Designing a minibinder for a Gordonia DUF4406 domain-containing protein

Target, the DUF4406 domain-containing protein from Gordonia: MAAHRIYISGPMTGYPSFNFPAFEQAANMLRAIGYDVVSPHEFGEEGEGKSWADYLREDLIAMLDGCTAVATLTGWEESRGAQLEVHVASALEMRVERLEWWAAQPVFGSAV

Starting binder: NPLASLALQNLEAWEALSEAVIRVARGENPEAREGAREFLREDPEFLELQPEAAREAEEVLRESQ

A model of the two together, with the target as the first chain:
């Protein structure tokens, strides 16, 4: 398995706590395996006056500029933002797999 | 389950996508820039749903000529 910087894509709007517990769990899991992870829940993005579109644009830039693969969370299929993240990632032939697929990979990094 | 179809119906989201990809296509990261430029050139849903952004992207795409 080639090393990746993985973007975590999943629903946030409309979930309790913006679904941060699911994103945090996913990030911890992937990092323990040895991957680099970019996750929108860690962006410090509580900017005043930001719209949903502003957050989506920033998330897309972070994914496109820094990541090589995508891990999807449960519910991504019904999230407008996650759907577009997956569309662009797929069009660019990035590896897109659900979180459970990534979690089944052998551990290859040192425990941190 | 055509998840791209649902997302393609949301113009606000497509405008955000277009702006993001154009930003990366103009950026300093060579690998990301080339991927973004390929998307702007060839993605059929982008070209269909964002014709004004596609015209803007033509200027970005000409930089390699």
């Amino acid at each position: 398995m080639a090393a990746h910087r993985i973007y975590i894509s999943g629903p946030m709007t409309g979930y309790p706590s913006f679904n941060f517990p699911a994103f945090e769990q996913a990030a911890n899991m992937l990092r323990a395996i040895g991957y680099d992870v970019v996750s929108p829940h860690e962006f410090g993005e509580e900017g005043e006056g930001k719209s949903w579109a502003d957050y989506l644009r920033e998330d897309l830039i972070a994914m496109l500029d820094g990541c090589t693969a995508v891990a999807t969370l449960t519910g991504w299929e019904e999230s407008r933002g996650a759907q577009l993240e997956v569309h662009v990632a797929s069009a660019l032939e990035m590896r897109v797999e659900r979180l459970e697929w990534w979690a089944a990979q052998p551990v290859f990094g040192s425990a941190v | 389950n055509p998840l791209a179809s649902l997302a393609l119906q949301n113009l606000e989201a497509w405008e955000a996508l277009s702006e993001a990809v154009i930003r990366v296509a103009r950026g300093e990261n060579p690998e990301a820039r080339e991927g973004a430029r390929e998307f702007l050139r060839e993605d059929p849903e982008f070209l269909e749903l964002q014709p004004e952004a596609a015209r803007e992207a033509e200027e970005v795409l000409r930089e390699s000529q």

All structures here, and all verdicts on whether a swap helps, harms or preserves binding, come from computation rather than measurement.

What does the binder swap P2Y do?

Result: Predicted affinity is essentially unchanged, and the starting design remains the parent. Neither proline nor tyrosine at this loop position makes a lasting contact with the target. Binder N10 gains a hydrogen bond to target R80, without evident benefit.

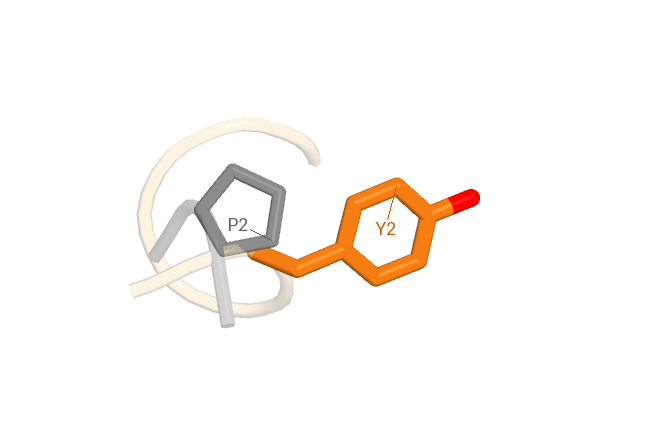
P2Y, with no target residue near enough to draw; close-ups show old side chains in gray, new ones in orange and target residues in blue. Only one of the repeated predictions is pictured each time, with dashes for its possible hydrogen bonds; the text follows the consensus of the predictions, so the two can differ.

How does A32V, in the binder's third helix, compare with the parent?

Result: It is predicted to destabilize the complex severely and is dropped. A32 rests against target D65, whereas the valine mutant cannot be placed reliably on the target. A branched side chain may need more room than this spot offers.

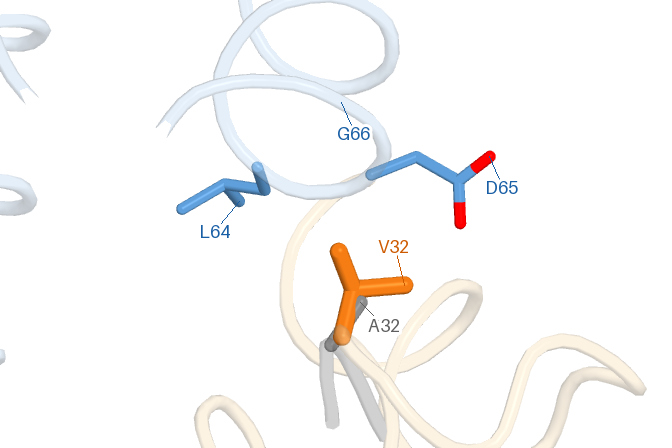
A32V beside target L64, D65 and G66.

What happens with A16I/L17M, both in the second helix?

Result: This mutant is a much poorer predicted binder, so the parent stays. I16 keeps the alanine's contacts with target A53, L56 and R57 and adds W52, but the neighboring binder residues E12 and A13 lose touch with target A53 and W52, respectively. L17 reaches target L60, L84 and V88, while M17 retains only V88. Crowding at 16, a looser hydrophobic fit at 17, or both could be responsible.

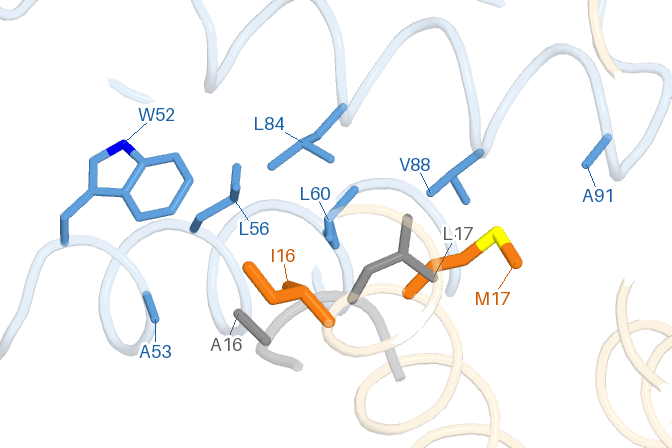
A16I/L17M among target W52, A53, L56, L60, L84 and V88.

What is the effect of V24I, further along that helix?

Result: Predicted affinity falls sharply, and the swap is discarded. V24 nestles against target I61 and L64, but with isoleucine no trustworthy binding arrangement emerges. Both side chains are hydrophobic, so the problem is probably one of fit.

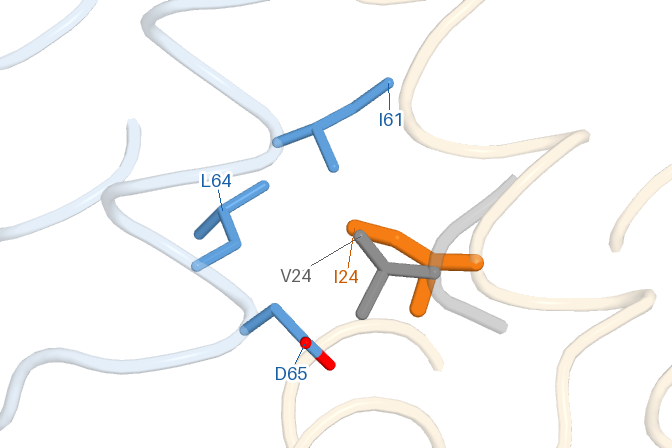
V24I near target I61, L64 and D65.

How does the second-helix swap A20N fare?

Result: It is a far poorer predicted binder and is set aside. A20 lies against target R57, L60 and I61. The mutant docks differently, with N20 touching target A104 and hydrogen-bonding to the backbone of target A103 and Q105. The original, largely nonpolar site seems unable to accommodate a larger, polar group.

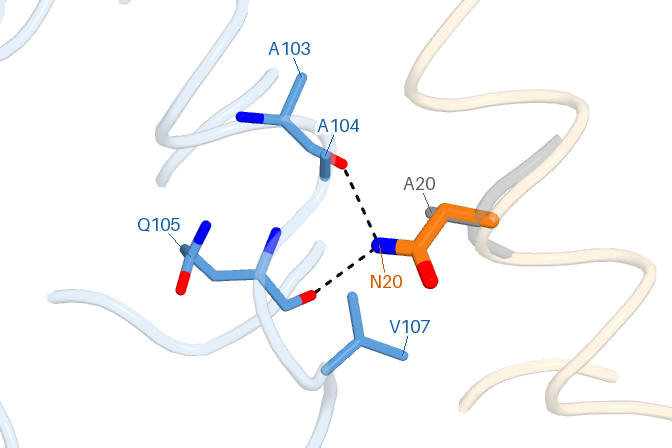
A20N with target A103, A104, Q105 and V107.

What does D43Y do in a binder loop?

Result: Predicted affinity holds about level, and the parent is retained. The aspartate's hydrogen bond to target H87 gives way to a tyrosine contact with target A91. Binder F39 trades target H87 for L92, and binder A7 and N29 also lose interactions. The new nonpolar contacts may offset these losses.

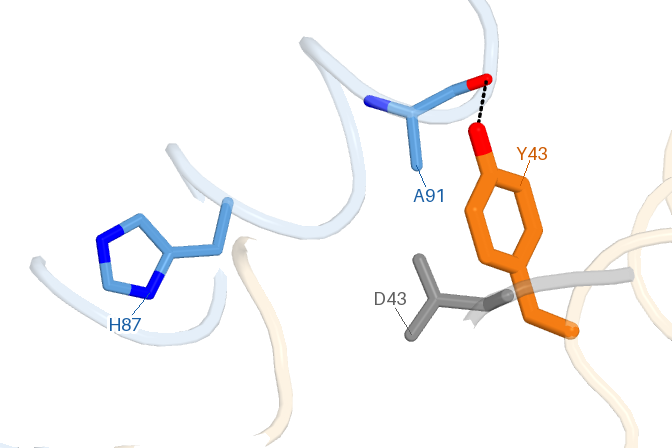
D43Y beside target H87 and A91.

And what of E19W, in the second helix?

Result: The swap is predicted to leave the complex about as stable as before and is not adopted. E19 forms a salt bridge with target R57, which the tryptophan only grazes. That charge pair appears dispensable, although a new contact between binder V24 and target D65 might compensate.

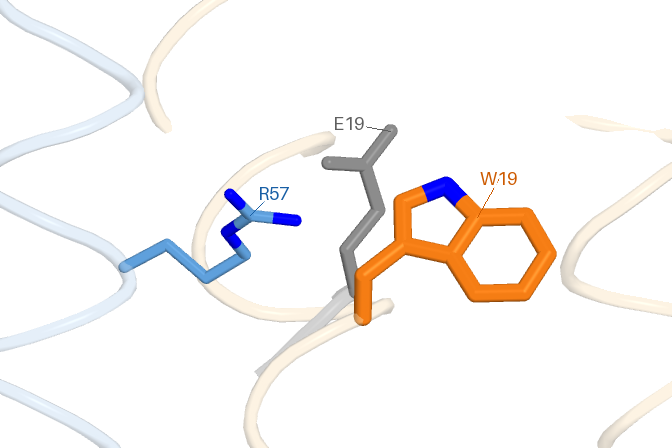
E19W beside target R57.

How does V24A/N29E compare?

Result: Predicted affinity drops steeply, so neither swap is kept. In the parent, V24 meets target I61 and L64, and the loop residue N29 hydrogen-bonds to the backbone of target D65. The mutant has no dependable docked position. Alanine covers less hydrophobic surface, while glutamate cannot donate a hydrogen bond and may repel D65, but these effects cannot be separated here.

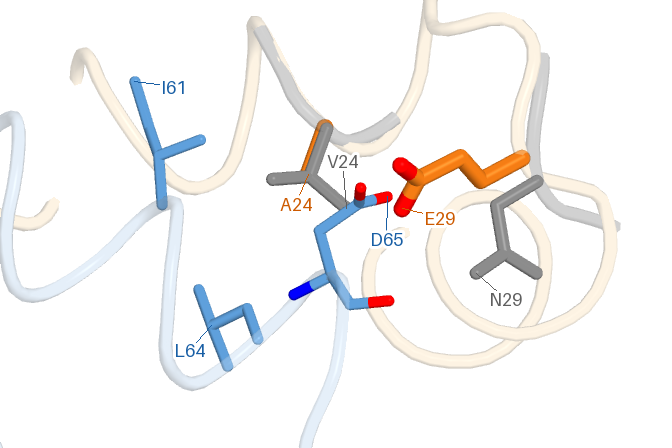
V24A/N29E near target I61, L64 and D65.

What follows from A20Y?

Result: The complex is predicted to be strongly destabilized, and the parent stands. The alanine's fit against target R57, L60 and I61 is replaced by no convincing arrangement at all. Together with A20N, this suggests that space at binder position 20 is tight.

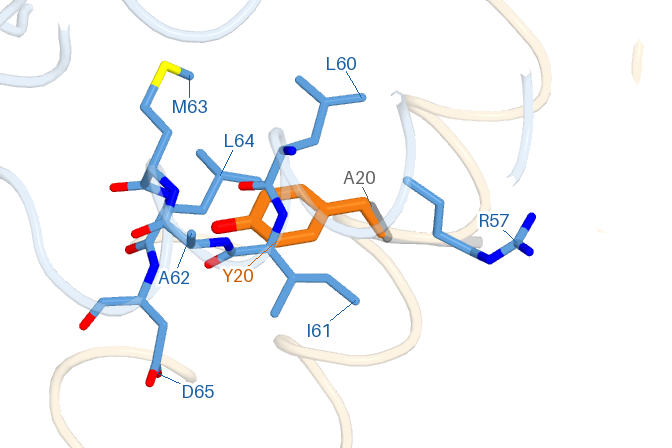
A20Y with target R57, L60, I61 and L64.

What does A16L do?

Result: It gives a much poorer predicted binder and is rejected. A16 sits against target A53, L56 and R57, whereas the leucine mutant's placement is uncertain. Extra bulk probably keeps the helix from seating, which could also have contributed to the A16I/L17M outcome.

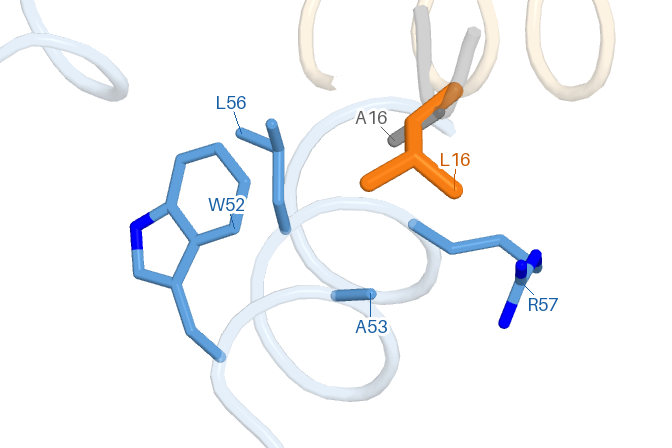
A16L among target W52, A53, L56 and R57.

How does the loop swap N10D fare?

Result: Predicted affinity rises, and this mutant becomes the parent. N10 already touches target R80. Aspartate, nearly the same size, preserves that contact and adds a salt bridge. The charge attraction seems to outweigh a lost contact between binder A7 and target Q83.

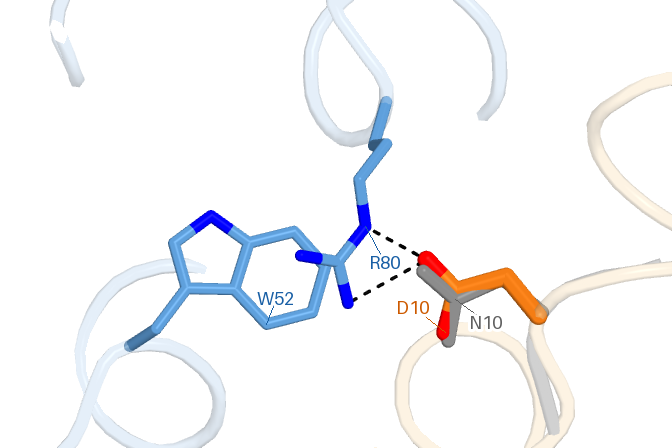
N10D near target W52 and R80.

What happens with P2Y/A32G?

Result: The pair is predicted to stabilize the complex, and both swaps join N10D in the new parent. Y2 still has no consistent target contact. G32 gives up the alanine's contact with target D65 and just brushes target L64. Binder N29 now lies against D65, and its hydrogen bond moves from the backbone of D65 to that of target I61. Binder E31 also comes near D65, a like charge. Since P2Y alone was neutral on the earlier parent, glycine is the likelier cause, perhaps by making room where valine did not fit.

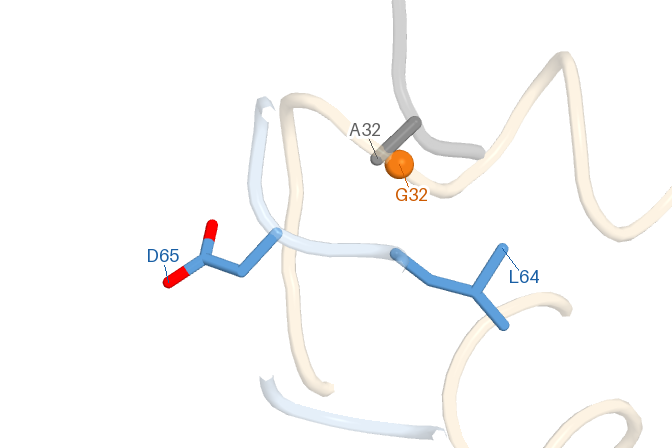
A32G beside target L64 and D65.

What is the effect of L49D, in the binder's fourth helix?

Result: Predicted affinity falls, and the swap is not carried forward. Neither side chain engages the target steadily, yet binder E12 loses a salt bridge to target R80, binder A20 leaves target R57, and the N29 hydrogen bond returns to target D65. Leucine may support the binder's own fold, though the contacts do not establish this.

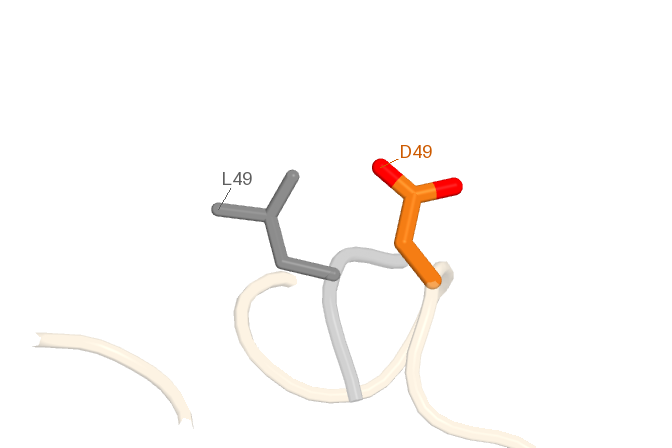
L49D, with no target residue close enough to show.

How does D10L/E19L compare with the parent?

Result: It is a far poorer predicted binder, and the parent is kept. The swaps remove the charges that pair with target R80 and R57, respectively, and no reliable complex is modelled. The earlier tolerance of E19W points toward position 10, but neither leucine is tested alone.

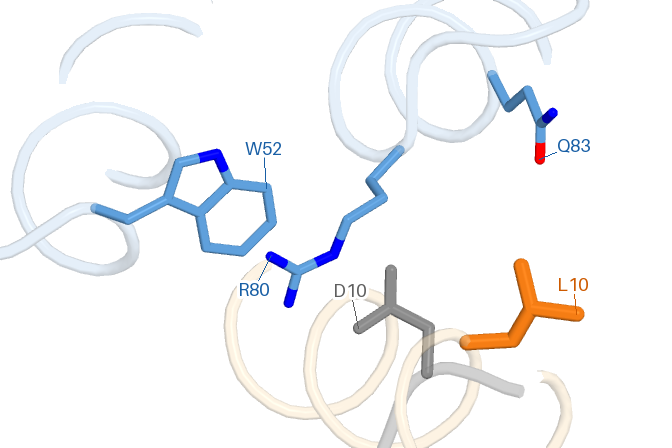
D10L near target W52, R80 and Q83.

What does L8R do in the binder's first helix?

Result: It is predicted to stabilize the complex and is carried into the parent. Neither leucine nor arginine keeps a contact with the target, and no other interactions change, so the contacts leave this gain unexplained.

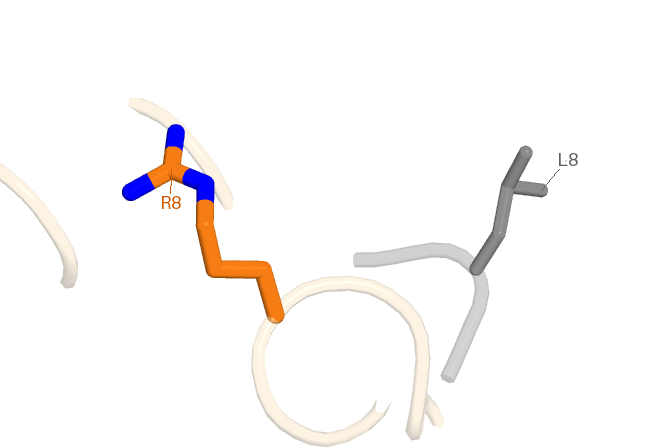
L8R, with no target residue within drawing range.

What happens with A20Q?

Result: Predicted affinity falls a long way, and the parent stays. A20 fits against target R57, L60 and I61, while the glutamine mutant finds no credible placement. As with asparagine and tyrosine, the side chain is probably too large.

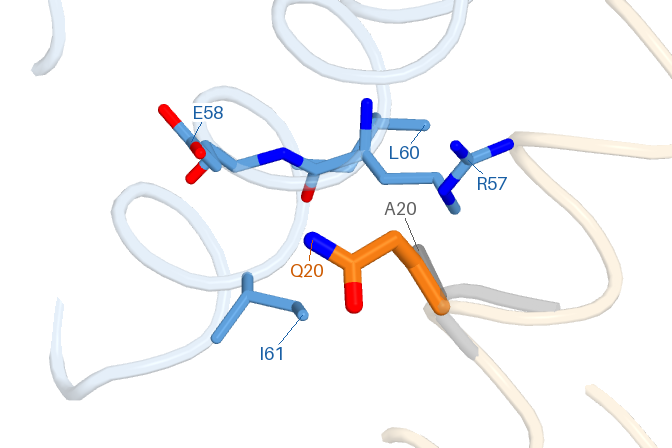
A20Q with target R57, E58, L60 and I61.

The best design overall carries P2Y/L8R/N10D/A32G. It is a far better predicted binder than the start, and its interface is modelled with confidence.

Final binder: NYLASLARQDLEAWEALSEAVIRVARGENPEGREGAREFLREDPEFLELQPEAAREAEEVLRESQ

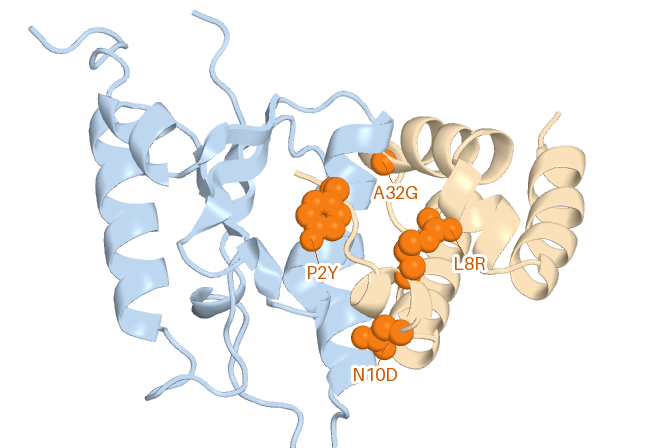
The whole final complex, with the target in pale blue, the binder in pale orange and side chains that differ from the start as orange spheres.

For this target, the predictions favor a closely seated second helix with small and hydrophobic side chains. Binder positions 16 and 20 suit alanine, facing target A53 and L56, and R57, L60 and I61, respectively. Leucine at 17 spans target L60, L84 and V88, and valine at 24 fits target I61 and L64. Binder A13, W14 and F39 extend the interface over target W52, L84, H87, V88 and A91, though they were never varied.

Around this core, the predictions favor aspartate at binder position 10, which shares target R80 with binder E12, and very little bulk at 32, probably glycine, leaving binder N29 to hydrogen-bond to the target backbone. Binder positions 19 and 43 each tolerate an aromatic replacement, and arginine is preferred at 8 for reasons the contacts do not reveal. The changes to avoid are larger side chains at binder positions 16, 20, 24 and 32, aspartate at 49, and removing both acidic groups at 10 and 19.